# Shaping a nanobody against a YbgC/FadM thioesterase

We start with a nanobody that has no reliably predicted way of sitting on its target, a YbgC/FadM family acyl-CoA thioesterase from Alphaproteobacteria. Every structure here is a prediction, and every binding outcome is computed from those structures rather than measured.

The target: MKTFLYSHLVCYEDTDAGGVVYHSKYLNFAEQARMSFLHENGITCKEMAQSEKPCGFMIKHCEIDFKRPGCLEDELIVETTLLELRGAEFDCLQVVKRGEETLVEMKLQVVCVTPAGRPTRIPENIRTKLAEIS

The starting nanobody: QVQLQESGGGLVQAGGSLRLSCAASGTTLRNKYVGWYRQAPGKERELVAGIIGLRNTTYADSVKSRFTISRDNAKNTVYLQMNSLKPEDTAVYYCAASTYTYDDDPYWGQGTQVTVSS

The predicted pose of the binder on its target:
Amino acid sequence: MKTFLYSHLVCYEDTDAGGVVYHSKYLNFAEQARMSFLHENGITCKEMAQSEKPCGFMIKHCEIDFKRPGCLEDELIVETTLLELRGAEFDCLQVVKRGEETLVEMKLQVVCVTPAGRPTRIPENIRTKLAEIS
Amino acid sequence: QVQLQESGGGLVQAGGSLRLSCAASGTTLRNKYVGWYRQAPGKERELVAGIIGLRNTTYADSVKSRFTISRDNAKNTVYLQMNSLKPEDTAVYYCAASTYTYDDDPYWGQGTQVTVSS
């Protein structure tokens, strides 16, 4: 099982008044990691939206466990692992680390949707790439 | 088409310094794990230094404190600064890039020769 890697340097805009990464920013880091995966496999969100069968990804469900805070200028690694692949959706584990230290653990259910917001089958080229890392 | 091109190798006297560069085309190194490896005659290829992000680095014990890996994302380039060079550092140096924790087929450069004379 392969784990996809994405790095992010914590900036001022990521932090709250307490000097730590604002908790909702981890969802942004997780999305950036998932988009990075698509891009590294030659798949763009623009092309998905402009294809003959337009679609895009949305989060259907997310469970987040905040274990330790991220801080200004920390270099975070977002590790993405596929848990389950279904017809219109997949589940993944996204873990934010600082070095070997786990800061945040996220379990996400991601669904492929039409422009009208209805679930639709994940395109076969994307399914092939997701299956390669499971 | 992804290509990695190493440069900066050559002949140097012991105690000297060299800076190797690994420039990528056809992909960005920004989110990749990039490693420098070396292979001396009669030896297996070994990891010398690795980097993911800007500062998440690892080093072989034999080069700690003498070598520094770094990256310049604007130039899509990863560097290996080699100081206090020793004859035993003589090898062909390769860079490799991957986006996964385990990858059987990373992108490899062609290598650059480093020769350290006594």

Numbering is sequential along each chain, not by an antibody scheme. Edits are always to the nanobody, and each variant is built on and compared with the template, our best design so far.

## CDR1, CDR2 and the target's strands

We begin with K32Y in CDR1 and N56T in CDR2, which together are predicted to improve binding. A defined pose appears. T56 hydrogen-bonds to target E75 through both backbone and side chain and rests against target I77, while Y32 only grazes target E40. Threonine's hydroxyl and methyl plausibly suit this half-polar, half-greasy spot, though we cannot separate the edits. Both enter the template.

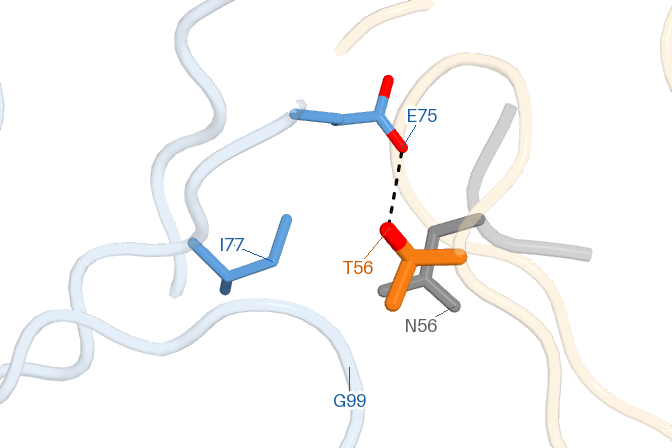
N56T beside target E75, I77 and G99, with the old side chain gray, the new one orange and target residues blue. These views use one predicted model apiece and draw its polar contacts as dashes; the text follows the consensus of the predictions, so the two can differ.

Adding Y33W in CDR1 and D105I in CDR3 is also predicted to improve binding. W33 lies against target L5, as the tyrosine did, and its larger ring may cover that leucine better. Position 105 has no lasting contact before or after. Elsewhere, binder Y32 gains a hydrogen bond to target E40, and binder D103 loses its salt bridge to target K2. Either edit could be responsible, and we keep both.

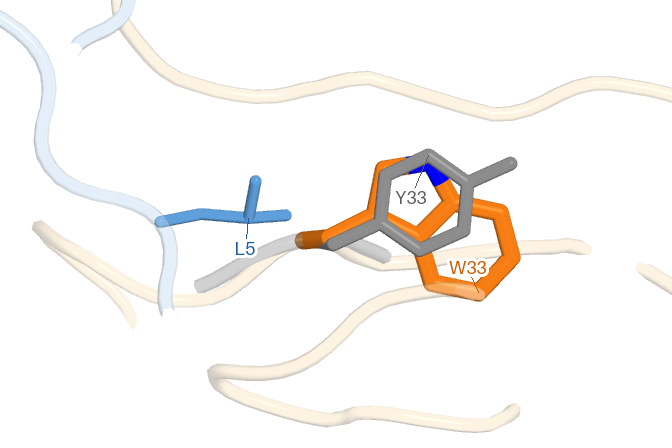
Y33W next to target L5.

## CDR3 along the target's N-terminal stretch

With T28S in CDR1 and T101S in CDR3, predicted binding is essentially unchanged. Neither residue at 28 engages the target. S101 keeps threonine's backbone hydrogen bond with target T3 and its packing against target L5, so the methyl group seems dispensable. The template stays.

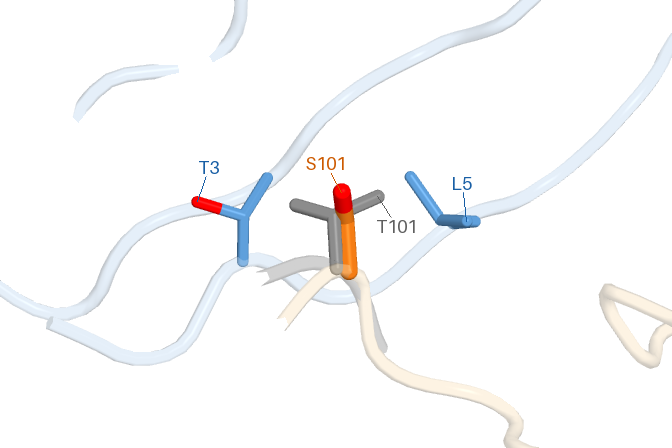
T101S with target T3 and L5.

The combination Y32F, R55G, T58S and T99L, spanning all three loops, is predicted to impair binding severely. No reliable pose remains. In the template, Y32 hydrogen-bonds to target E40, R55 bonds to target E73 and E75, and T58 just brushes target E100. T99 pairs its backbone with target L5 and nestles against target F4 and E40. Losing polar groups or crowding position 99 could each be costly, and we keep none of these edits.

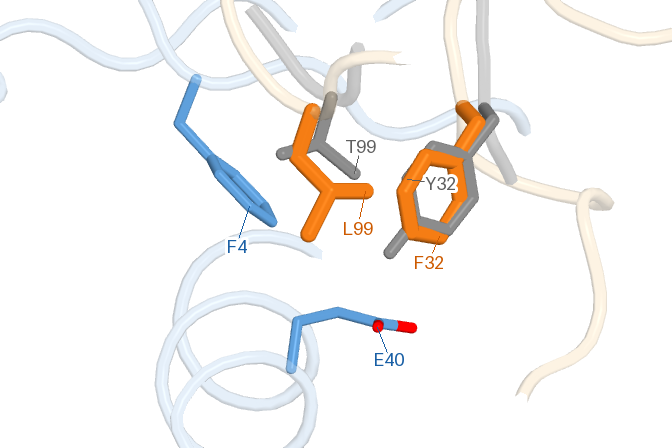
T99L and Y32F near target F4 and E40.

Y32V, G53A, T56I and Y100N are likewise predicted to impair binding greatly, and are dropped. Again the pose is undefined. The template's Y100 lies against target K2, F4 and I133 and hydrogen-bonds to target N41, a span that asparagine probably cannot cover. I56 and V32 lack the hydroxyls for bonding to target E75 and E40, and A53 adds bulk near target S7. We cannot single out a cause.

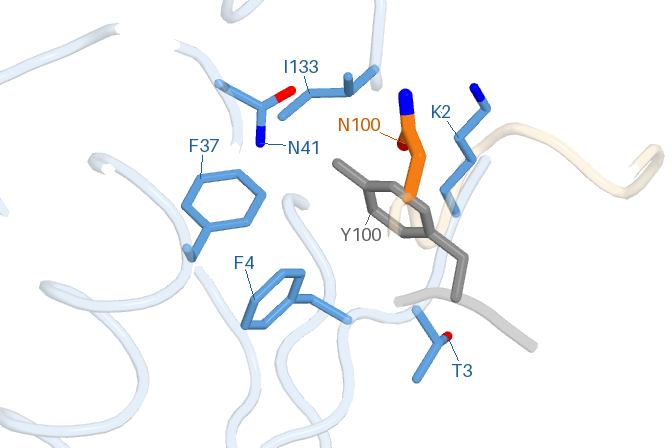
Y100N laid onto the earlier design's pose, among target K2, T3, F4, F37, N41 and I133.

## CDR2 around target E75

Next come L54I and R55Y, a pair predicted to impair binding. Both positions keep their backbone hydrogen bonds to target E75. Y55 picks up packing against target L9 but gives up arginine's bond to the backbone of target E73, and binder W33 loses contact with target L5. A positive, flexible donor may suit this acidic stretch better than a ring does. We retain the template.

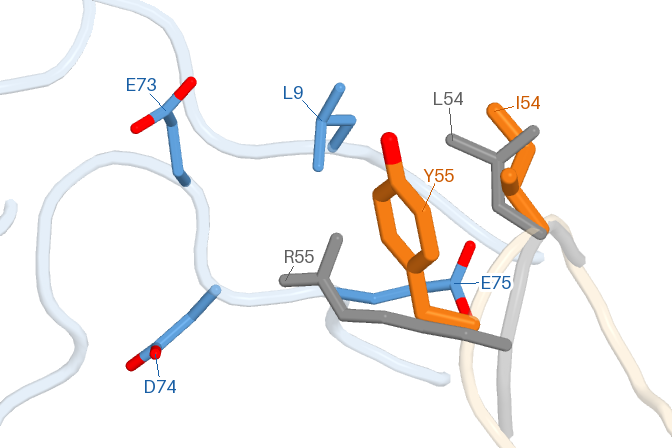
R55Y and L54I beside target L9, E73, D74 and E75.

## Binder position 101 and its surroundings

R30S in CDR1, together with T101S, leaves predicted binding about where it was. Position 30 has no stable contact with either side chain. S101 again holds target T3 through its backbone and touches target L5. Binder W33 loses its packing on that leucine here too, apparently at little cost. Neither edit is taken up.

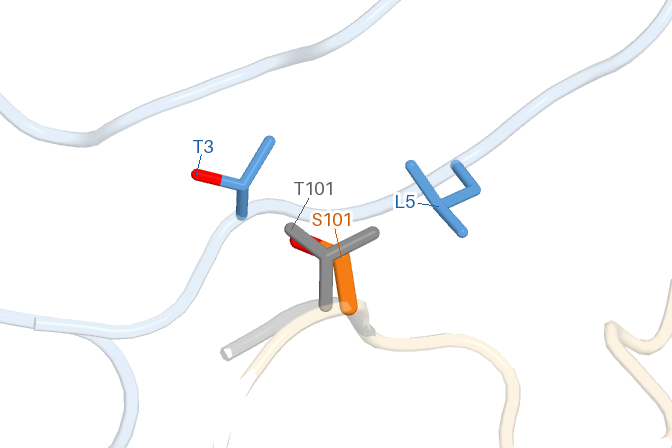
T101S alongside target T3 and L5.

Now take T28S with three CDR3 edits, T101S, Y102P and P106Q: this variant is predicted to improve binding greatly. The contacts do not explain why. Positions 28, 102 and 106 have no persistent partner before or after. S101 keeps its backbone bond to target T3 but leaves target L5, and binder Y32 loses its bond to target E40.

Because T28S and T101S alone made little difference, the gain probably involves Y102P, P106Q or both. Proline restricts the backbone and might hold CDR3 in a useful shape. All four edits go into the template.

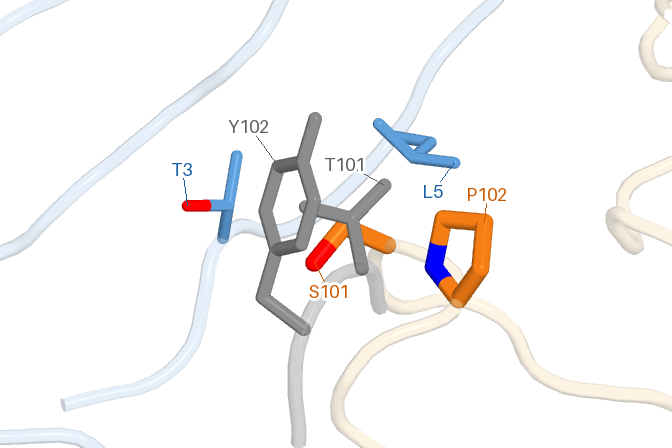
T101S and Y102P near target T3 and L5.

On this template, T56V with S101N is predicted to impair binding sharply. The model finds no dependable pose. Valine has threonine's shape without its hydroxyl, so it cannot make the side-chain bond to target E75. Asparagine might also disturb the backbone pairing of position 101 with target T3. We discard both.

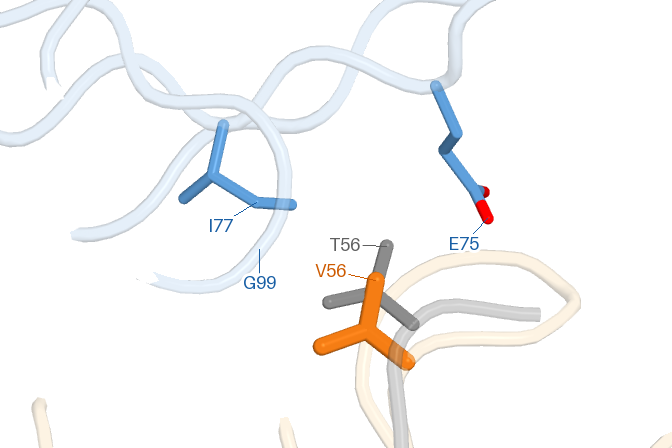
T56V with target E75, I77 and G99.

Two CDR3 edits, S101E and D104S, are predicted to impair binding heavily. Here the pose survives, and S104 touches target K2 as the aspartate did. E101 keeps the backbone bond to target T3 and packs against it, but brings a negative charge close to target E79. Repulsion is a plausible cause, as is removing an acid beside the target's lysine. The template stands.

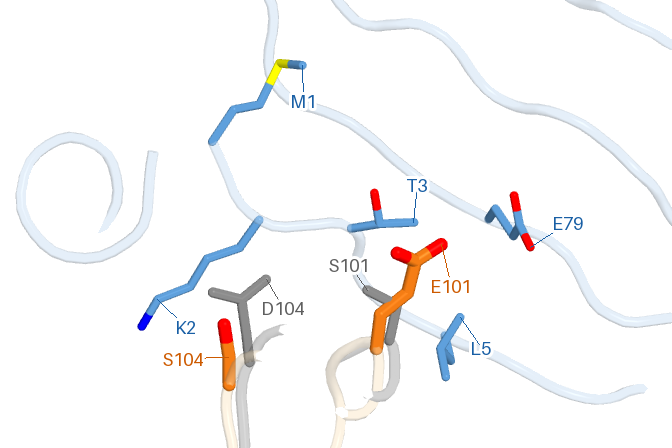
S101E and D104S among target M1, K2, T3, L5 and E79.

At the same positions, S101F and D104N are also predicted to impair binding by a wide margin. With no trustworthy pose, we can only reason from the old contacts. Phenylalanine may be too bulky where the backbone pairs with target T3, and asparagine again removes the charge near target K2. Neither is kept.

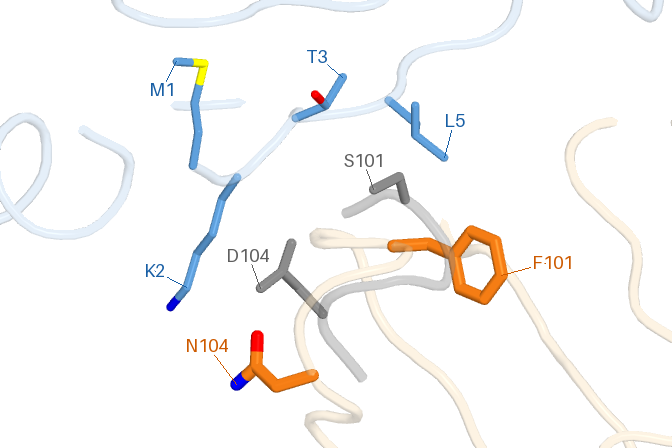
S101F and D104N beside target M1, K2, T3 and L5.

## The CDR2 turn and the patch around target F4

Y32F combined with G53R is predicted to impair binding strongly, so we set it aside. The nanobody has no settled placement. In the template, Y32 only skims target E40, and G53 skims target S7 and E75. Light contact need not mean freedom to change, since glycine may permit a loop shape that other residues strain. The missing hydroxyl at 32 could also contribute.

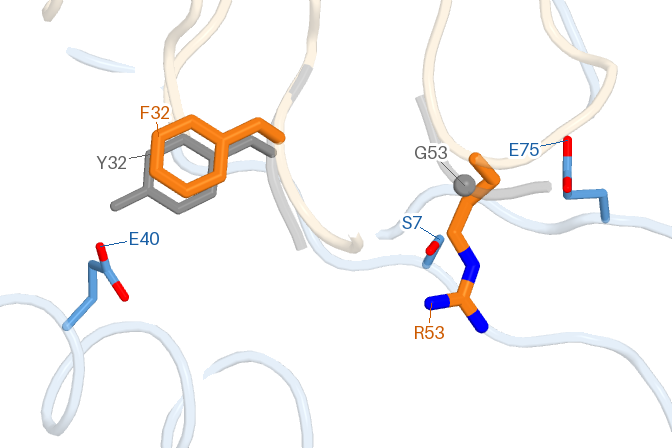
G53R and Y32F near target S7, E40 and E75.

Pairing G53E with T99S is predicted to impair binding just as broadly as the other large setbacks, and the template is unchanged. Yet polar contacts appear: E53 hydrogen-bonds to target S7, binder Y32 to target E40 and binder Y100 to target N41, while binder R55 forms a salt bridge with target E75.

What goes is packing. S99 still meets target F4 and L5 but leaves E40, and binder W33, T56 and Y100 come off target L5, I77 and I133, respectively. Perhaps the new bonds cannot repay that looser fit, or an acid is unwelcome beside target E75.

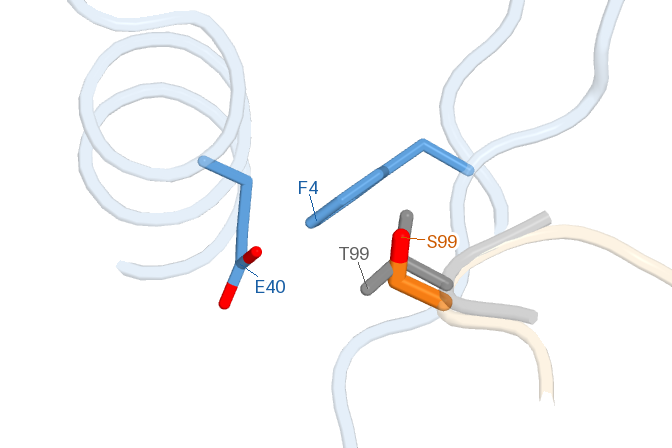
T99S next to target F4 and E40.

When we make I52T and Y100W, the variant is predicted to impair binding severely. No convincing pose emerges. Threonine offers less hydrophobic surface where I52 leans on target I77, and tryptophan may not fit where tyrosine meets target K2, T3, F4 and I133. Either could matter, and neither goes forward.

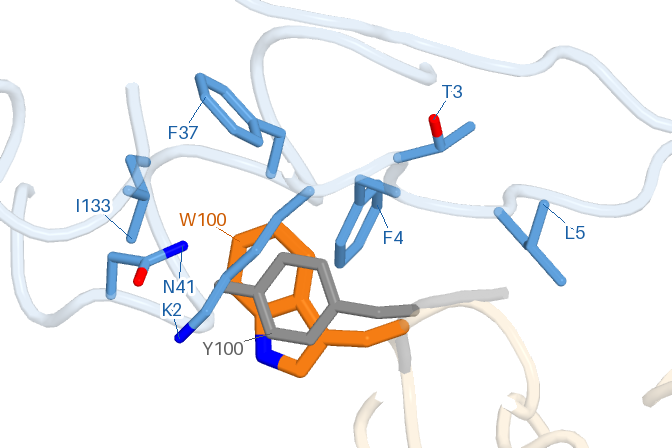
Y100W among target K2, T3, F4, L5, F37, N41 and I133.

The set G53R, L54W, T56V and S101N is predicted to impair binding greatly, and is not adopted. The pose is again unresolved. W54 adds a large ring where the backbone bonds to target E75. The other edits, each seen before in a variant without a clear pose, replace the glycine near target S7, remove a hydroxyl facing target E75 and enlarge the residue paired with target T3.

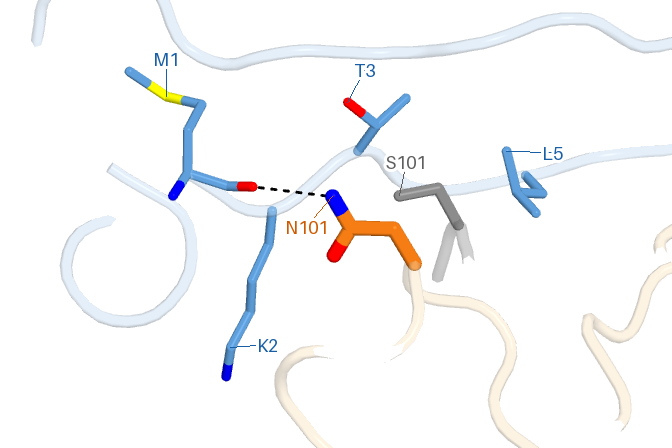
S101N with target M1, K2, T3 and L5.

## The whole interface

The best design overall carries T28S, K32Y, Y33W, N56T, T101S, Y102P, D105I and P106Q, which together are predicted to improve binding greatly over the start and give a confidently modelled interface.

Its sequence: QVQLQESGGGLVQAGGSLRLSCAASGTSLRNYWVGWYRQAPGKERELVAGIIGLRTTTYADSVKSRFTISRDNAKNTVYLQMNSLKPEDTAVYYCAASTYSPDDIQYWGQGTQVTVSS

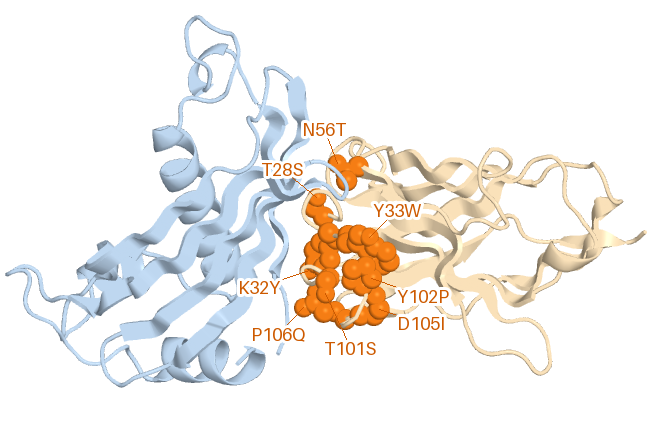
The final complex, with the target pale blue, the binder pale orange and side chains that differ from the start as orange spheres.

So what does this target want? The predictions favor two anchors, both built on backbone hydrogen bonds. In CDR2, positions 54 to 56 hold target E75. The favored side chains are a hydrophobic I52 against target I77, glycine at 53, an arginine at 55 reaching target E73, and a threonine at 56 that both bonds and packs.

In CDR3, T99 and a small hydroxyl residue at 101 pair with the backbone of target L5 and T3. Tyrosine at 100 covers target F4 and I133, and aspartate at 104 lies against target K2. From CDR1, W33 adds a ring over target L5. The predictions also favor keeping binder P102 and Q106, though neither makes a steady contact.

Since the edits came in groups, the cautions are inferences. The predictions disfavor bulk or negative charge at binder position 101, a side chain at 53, losing the hydroxyl at 56, replacing Y32, R55 or Y100, and trading close packing for extra polar bonds.